User: The target is a fibronectin type-III domain-containing protein from the Bacteroidota/Chlorobiota group: MKSMPVTNVSVTRGDENGEINITWDSLRHAELYVIQYGTGSRGDQKEDVSWKVADIINESNYTIKGLKKSKTYLFRVAAVTAKKQGPWSKTVKKSIDNN

The starting binder is a nanobody: QVQLVESGGGSVQAGGSLRLSCAASGQTGKIYATGWFRQAPGKEREGVAALAISFGFTYYADSVKGRFTVSLDNAKNTVYLQMNSLKPEDTALYYCAAATDKRVSLGREDSYGYWGQGTQVTVSA

Backbone model:
């Protein structure tokens, strides 16, 4: 069974400073989702990003906490199907506002 | 309903290895994930490694990736944490945890409803 990329990844401001909510369309055969975030300085190239795993969950939404104010983060999600991680979603950019 | 007992802790010099064991008993058929957490003196407890049992997928904290390996022996209902290339900063009380809730999160403590009492790991320079 071939994994499909996660689509419609959306990042919005969370309830507290330094929080963001990330949502995406669920995939029918996905068992888990890997959520990554990182900082990209000025590159569009994915190899320039130091990706960190925010969490690995079985829902299609998550709240990332502890992000730095006035910083721009990149986000991506991949589905896990049958023990195998599929392709990454399109990268989404979000700047963390002070207020 | 689920009891967890850790073992295998101890003292070791930097660069050494230890293997922790977590034996589960009770209603173990409902466990969908097991994890290892650690707490160093004066620090908050942090996730180290986790296994989503039904999916066979593993998660590792960046600080231990490549050095620690989690595995499961289904016949013995026992989860292992193999710790290689140990560093003094790995010194901590290590906890085994299990989750039975349908909402899966491998990295968050509040998803784990069952906890062992901990086993001490001390790594000397």
């Amino acid at each position: 069974m071939k994994s499909m990329p996660v689509t419609n990844v959306s990042v919005t401001r969370g309830d507290e400073n330094g929080e963001i909510n990330i949502t995406w369309d669920s995939l029918r055969h996905a068992e888990l989702y890997v959520i990554q975030y990182g900082t990209g300085s000025r590159g569009d190239q994915k190899e320039d990003v130091s990706w960190k795993v925010a969490d690995i969950i079985n829902e299609s939404n998550y709240t990332i906490k502890g992000l730095k104010k006035s910083k721009t983060y990149l986000f991506r999600v991949a589905a896990v199907t049958a023990k195998k991680q599929g392709p990454w979603s399109k990268t989404v950019k979000k700047s963390i506002d002070n207020n | 309903q689920v009891q967890l007992v850790e073992s295998g802790g101890g003292s070791v010099q930097a660069g050494g290895s230890l293997r922790l064991s977590c034996a589960a008993s009770g209603q173990t058929g409902k466990i969908y994930a097991t994890g290892w957490f650690r707490q160093a003196p004066g620090k908050e407890r942090e996730g180290v490694a986790a296994l989503a049992i039904s999916f066979g997928f593993t998660y590792y904290a960046d600080s231990v990736k490549g050095r620690f390996t989690v595995s499961l022996d289904n016949a013995k209902n026992t989860v292992y944490l193999q710790m290689n290339s140990l560093k003094p900063e790995d010194t901590a009380l290590y906890y085994c945890a299990a989750a039975t809730d349908k909402r899966v999160s491998l990295g968050r403590e509040d998803s784990y409803g069952y906890w062992g009492q901990g086993t001490q790991v001390t790594v000397s320079a």

Where does it sit?

Reply: It lies against target strands carrying Glu31, Leu32, Val53 through Ile57, Tyr62 and Val80, and the loop at Asn58. Aromatic residues from CDR2 cover a mostly hydrophobic patch, while CDR3 hydrogen-bonds along the target's Asp55 and Ile56. All structures and outcomes here are computed predictions, not measurements. Numbering is sequential along each chain, without an antibody scheme.

User: The first round makes Tyr59Gln and Leu106Phe in the binder. Tyr59, in CDR2, rests on target Val53 and Ile56. Leu106, in CDR3, touches Ile56 and pairs with its backbone. What happens?

Reply: The result is a large predicted loss, with no reliable pose. Glutamine may give up hydrophobic contact, or phenylalanine may fit poorly, but their effects cannot be separated.

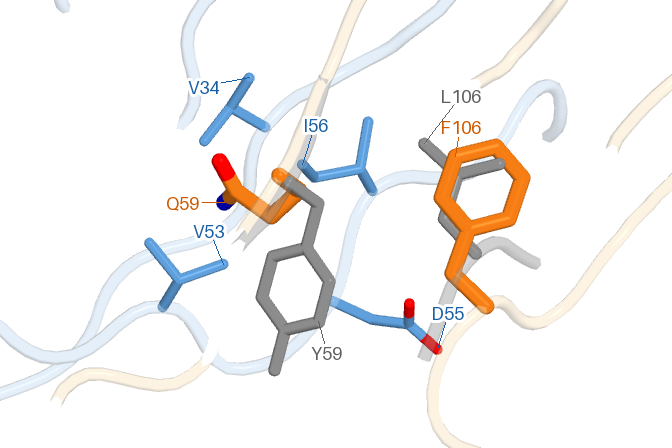
Tyr59Gln and Leu106Phe are overlaid on the earlier pose near target Val53 and Ile56, with old side chains gray, new ones orange and target residues blue. Here and below, any dashes link polar atoms that lie close in one sampled model; the discussion ignores those that don't recur across predictions.

User: What about Ser54Lys, at a CDR2 serine with no consistent target contact?

Reply: It is predicted to be advantageous and becomes the running best. The lysine finds no lasting partner either, so contacts do not explain the gain.

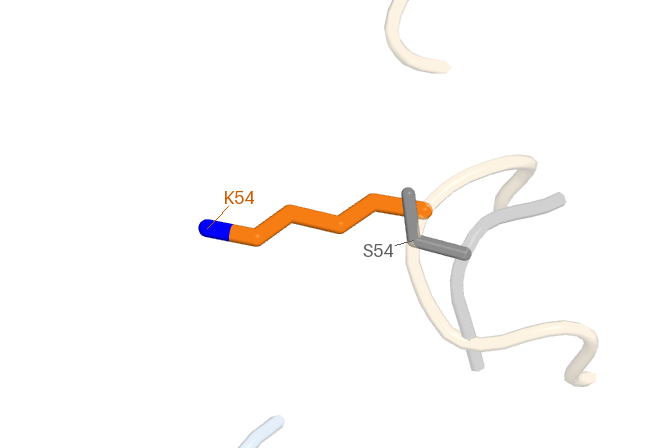
Ser54Lys is shown with no target residue close enough to draw.

User: Next come Arg103Glu and Ser105Ala in CDR3. Arg103 lies against target Glu59 in a salt bridge, and Ser105 hydrogen-bonds to target Asp55.

Reply: The pair is predicted to be severely damaging, and no dependable pose emerges. Plausibly, the new glutamate repels target Glu59, while alanine lacks the hydroxyl that bonded to Asp55.

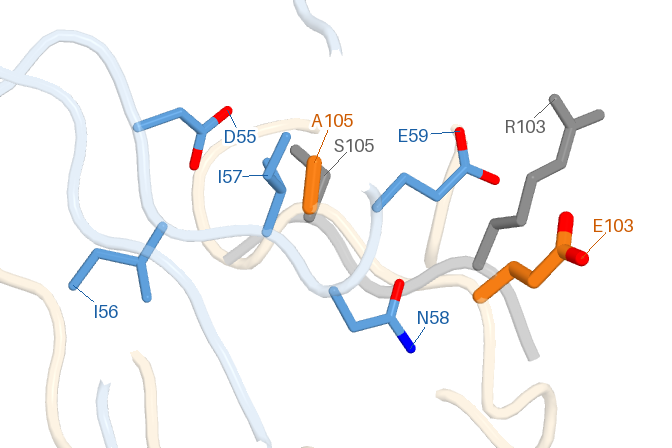
Arg103Glu and Ser105Ala appear beside target Asp55 through Glu59.

User: How do Arg103Ser and Ser105Lys fare in place of that same salt bridge and hydrogen bond?

Reply: They give a predicted loss. Ser103 hydrogen-bonds to target Glu59, and Lys105 leans on target Ile57 instead of bonding to Asp55. These contacts apparently fail to repay those surrendered.

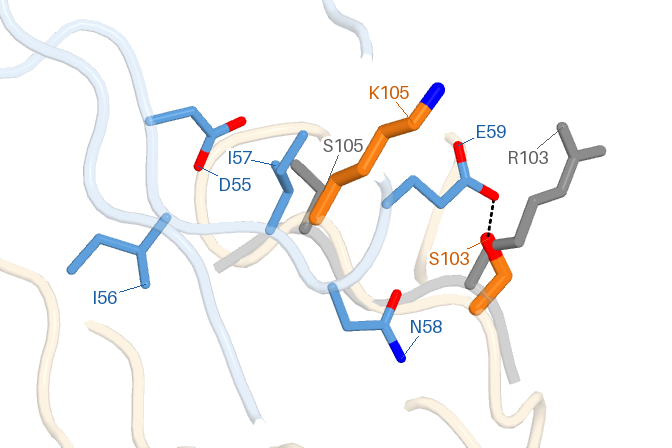
Arg103Ser and Ser105Lys are shown with target Asp55, Ile57 and Glu59.

User: And Arg103Ser with Ser105Gly, again changing the partners of target Glu59 and Asp55?

Reply: Here the predicted loss is large, and the binder cannot be placed with confidence. Only position 105 differs from the previous variant, suggesting that lysine offers some support that flexible glycine, with no side chain, cannot.

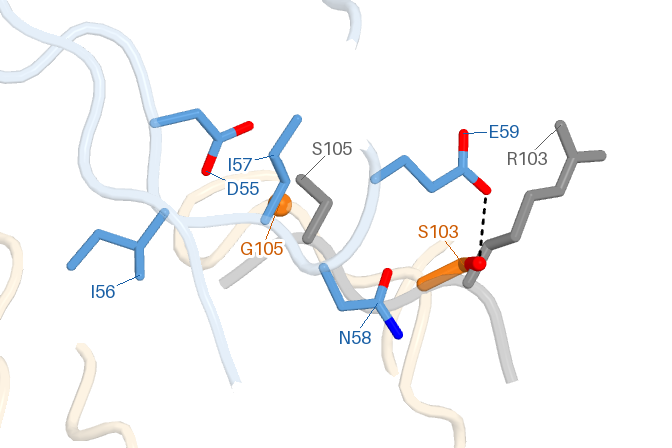
Arg103Ser and Ser105Gly are drawn along target Asp55 through Glu59.

User: What of Tyr59Phe with Arg103Leu? The tyrosine touches target Val53 and Ile56, and the arginine pairs with target Glu59.

Reply: Together they are predicted to be highly damaging, leaving no trustworthy pose. Losing either the hydroxyl or the positive charge could be responsible. Repeated losses on replacing Arg103 point toward its salt bridge, without isolating it.

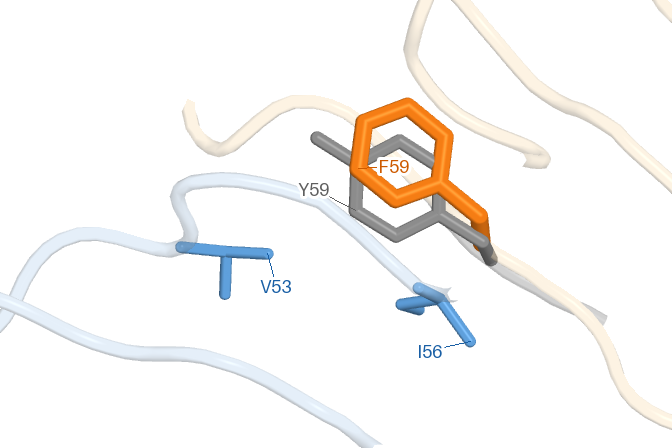
Tyr59Phe is overlaid on the earlier pose beside target Val53 and Ile56.

User: The next round combines Phe57Leu and Ala99Ile. Phe57, in CDR2, contacts target Leu32, Ile56 and Val80, while Ala99, in CDR3, has no regular target partner.

Reply: This brings a large predicted gain, and both join Lys54 in the running best. Leu57 keeps only target Ile56, and Ile99 makes no persistent target contact. Elsewhere, binder Tyr32 now meets target Leu32, and binder Lys54 forms a salt bridge with target Glu31. The loops may settle better against the surface, though neither mutation can take the credit alone.

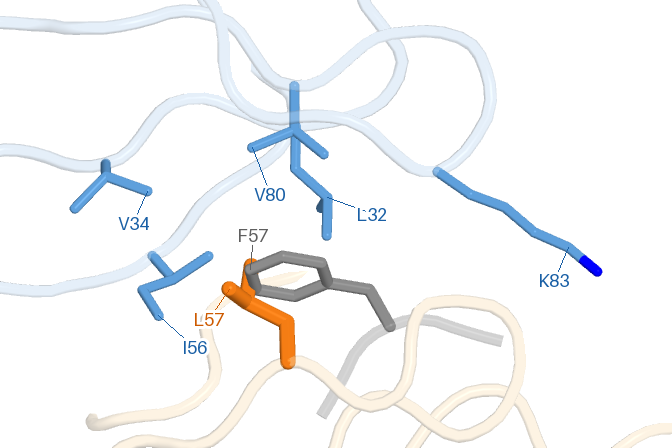
Phe57Leu is shown among target Leu32, Ile56 and Val80.

User: What about Leu106Phe with Arg108Asn? Leu106 rests on target Ile56 and bonds through its backbone to Asp55 and Ile56. Arg108, also in CDR3, lies against target Tyr62.

Reply: A large loss is predicted. Phe106 retains the leucine's contacts, whereas Asn108 leaves target Tyr62 and only grazes Asp55. That lost packing may matter, or the rigid ring may be awkward at 106.

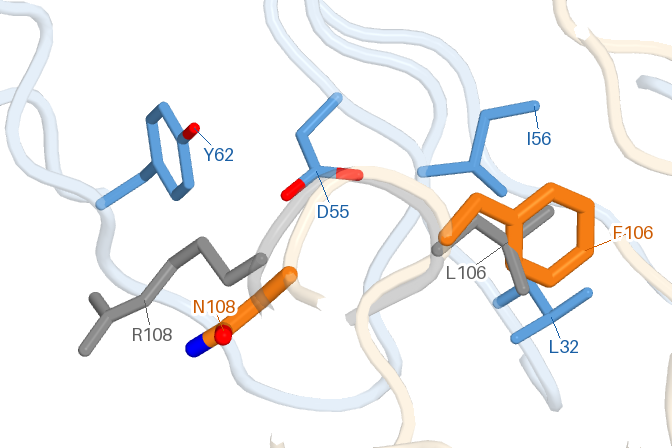
Leu106Phe and Arg108Asn appear with target Asp55, Ile56 and Tyr62.

User: And Leu106Ala alone, at the same contact with target Asp55 and Ile56?

Reply: It is predicted to be very damaging, with no convincing pose. Alanine can make the same backbone bonds in principle, so leucine's hydrophobic bulk probably helps hold this segment in place.

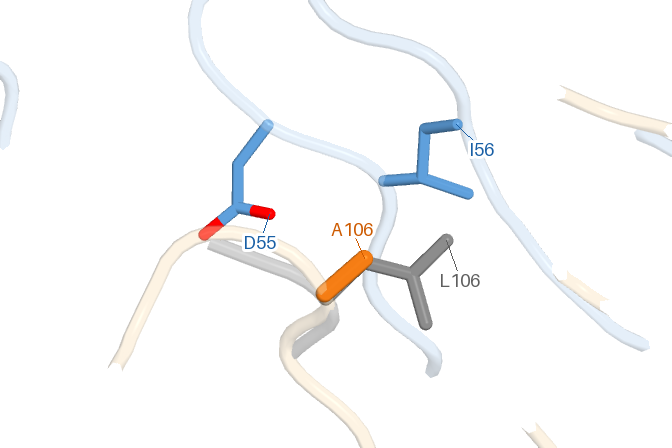
Leu106Ala is shown beside target Asp55 and Ile56.

User: Now Ser105Tyr and Arg108His replace the serine bonded to target Asp55 and the arginine against target Tyr62.

Reply: They are predicted to be tolerated, with essentially no change, and are not carried forward. Tyr105 spreads over target Ile57, Glu59 and Tyr62 and hydrogen-bonds to Glu59. His108 just brushes target Asp55, and binder Leu57 picks up target Val80. The new contacts may roughly offset the lost ones.

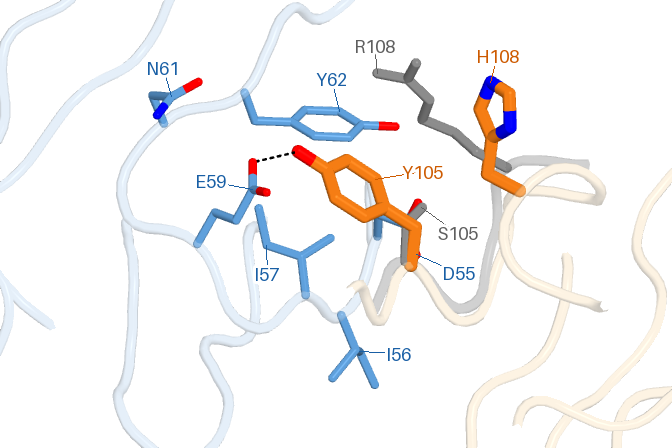
Ser105Tyr and Arg108His are drawn with target Asp55, Ile57, Glu59 and Tyr62.

User: What does Val104His do? This CDR3 valine touches target Leu32 and Asn58, and its backbone hydrogen-bonds to Asn58.

Reply: It produces a large predicted loss. Histidine keeps those contacts and even adds a hydrogen bond to target Asn58, so the contacts do not account for it. A polar ring may suit target Leu32 less well than valine does.

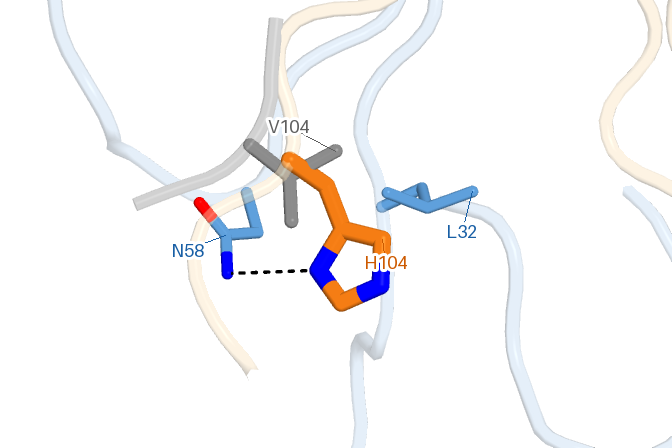
Val104His appears next to target Leu32 and Asn58.

User: How about Val104Leu at that spot, together with Gly107Arg, where the glycine's backbone bonds to target Asp55?

Reply: The combination is predicted to be damaging. Leu104 preserves valine's contacts. Arg107 keeps the bond to target Asp55, lies against it and adds bonds to the backbone of target Val53 and Ala54. However, binder Tyr32 loses target Leu32, hinting at an unfavorable shift nearby.

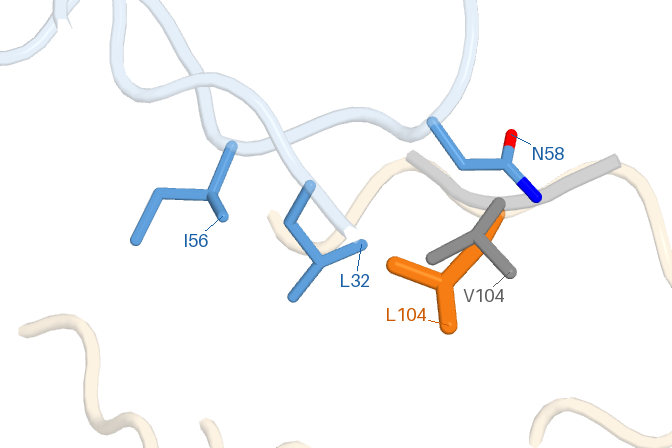
Val104Leu is shown with target Leu32, Ile56 and Asn58.

User: What if Val104Leu is the only mutation, again facing target Leu32 and Asn58?

Reply: That too is a predicted loss. Local contacts persist, but binder Tyr32, Lys54 and Phe55 lose their respective contacts with target Leu32, Glu31 and Lys83. In exchange, binder Lys54 gains a backbone bond to target Lys83, and binder Leu57 reaches target Val80. Moving the side chain's branch one carbon outward seems enough to disturb neighboring loops.

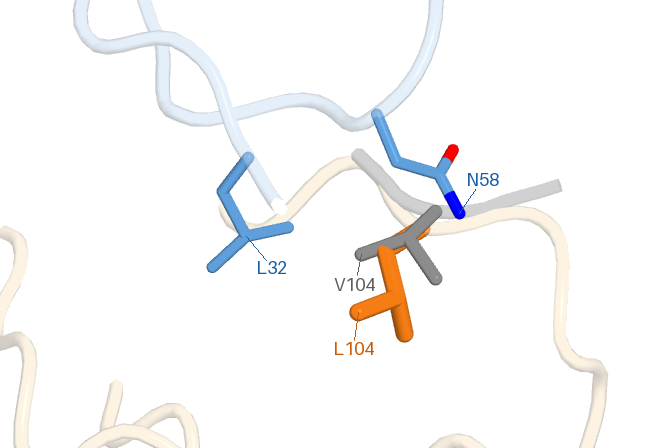
Val104Leu is drawn beside target Leu32 and Asn58.

User: Next are Phe55His and Val104Ile. Phe55, in CDR2, contacts target Glu31, Leu32, Val80 and Lys83, and Val104 meets target Leu32 and Asn58.

Reply: The pair is predicted to be advantageous, and both enter the running best. His55 hydrogen-bonds to target Glu31 and the backbone of Ala82 while touching Leu32, Val80 and Ala82. Ile104 keeps valine's contacts. Histidine likely suits this partly polar edge of the patch, and isoleucine retains valine's strand-favoring beta branch, but their separate contributions are unknown.

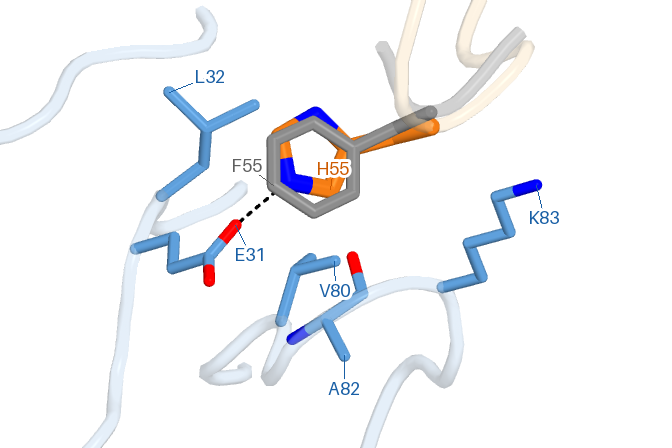
Phe55His is shown among target Glu31, Leu32, Val80 and Ala82.

User: What about Ile104Asn with Ser105Tyr? Ile104 sits against target Leu32 and Asn58, and Ser105 bonds to target Asp55.

Reply: The predicted loss is large. Asn104 holds on to target Asn58 but loses Leu32. Tyr105 again trades target Asp55 for Ile57, Glu59 and Tyr62. Since that tyrosine is tolerated in another combination, the missing hydrophobic contact at 104 is the likelier cause.

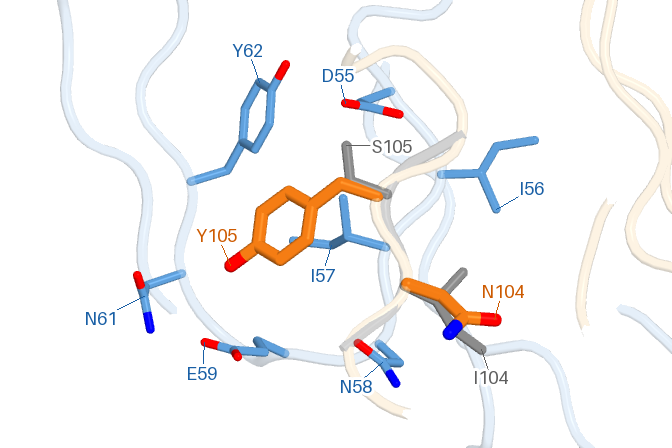
Ile104Asn and Ser105Tyr appear with target Asp55 through Glu59 and Tyr62.

User: And Tyr59Ile with Ile104Trp? Tyr59 now touches target Val53 and Asp55, while Ile104 still meets target Leu32 and Asn58.

Reply: They are predicted to be damaging. Ile59 contacts target Ile56 instead, Trp104 retains the isoleucine's partners, and binder framework residue Asp62 stops packing against target Lys52. Reduced coverage there may contribute, as may tryptophan's shape.

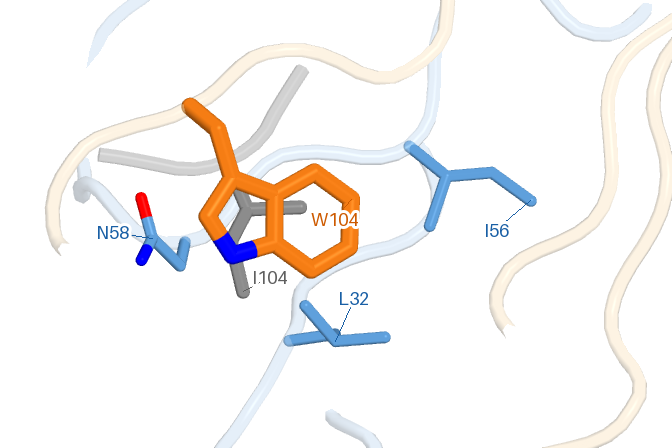
Ile104Trp is shown near target Leu32, Ile56 and Asn58.

User: How does Ile104Tyr fare alone, against the same target Leu32 and Asn58?

Reply: It gives a large predicted loss. Tyrosine touches target Leu32 and keeps the backbone bonds to Asn58, but no longer nestles against that asparagine. This fits a preference for a compact, beta-branched side chain.

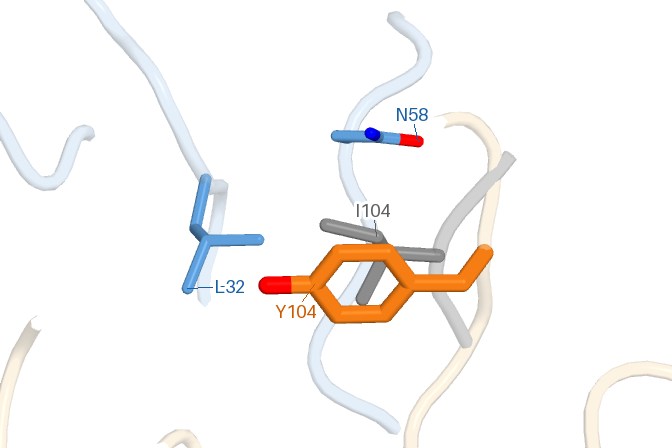
Ile104Tyr appears beside target Leu32 and Asn58.

User: What about Lys102Arg, where the CDR3 lysine's backbone bonds to target Asn58?

Reply: It is predicted to be tolerated, making no real difference, so the running best stands. Arginine keeps both the charge and the backbone bond, which probably explains the indifference.

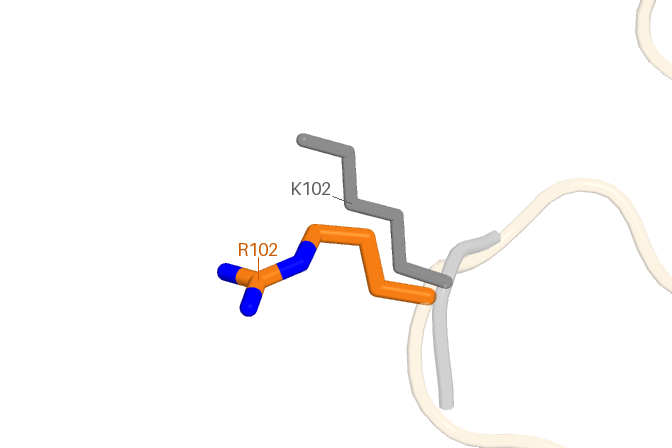
Lys102Arg is shown with no target residue near enough to draw.

User: Which design is best overall?

Reply: It carries Ser54Lys, Phe55His, Phe57Leu, Ala99Ile and Val104Ile: QVQLVESGGGSVQAGGSLRLSCAASGQTGKIYATGWFRQAPGKEREGVAALAIKHGLTYYADSVKGRFTVSLDNAKNTVYLQMNSLKPEDTALYYCAAITDKRISLGREDSYGYWGQGTQVTVSA

It represents a large predicted gain over the start, with a confidently modelled interface.

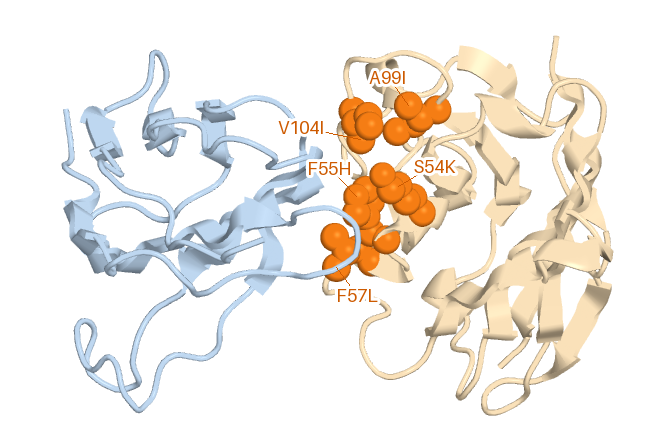
The final complex shows the target in pale blue, the binder in pale orange and the mutated side chains as orange spheres.

User: What does this target want from a binder?

Reply: The predictions favor a CDR3 whose backbone bonds to target Asp55, Ile56 and Asn58 through binder positions 102, 104, 106 and 107. They prefer isoleucine or valine at 104, against target Leu32, and leucine at 106, against target Ile56. Lysine and arginine both serve at 102. Binder Arg103 and Ser105 appear to suit the acidic target Glu59 and Asp55, though that evidence comes from paired mutations, and tyrosine at 105 is tolerated in one pairing.

In CDR2, the favored combination has Lys54 and His55 facing target Glu31, Leu57 on target Ile56 and Val80, and Tyr59 over target Val53 and Asp55. Binder Ile99 accompanies Leu57 without a direct interface role.

The predictions argue against shrinking binder Leu106 to alanine or putting leucine, polar residues or rings at 104. Less conclusively, they disfavor phenylalanine at 106 and replacing Arg103 or Tyr59. Extra hydrogen bonds alone do not ensure a predicted gain; the side chain's shape also seems to matter.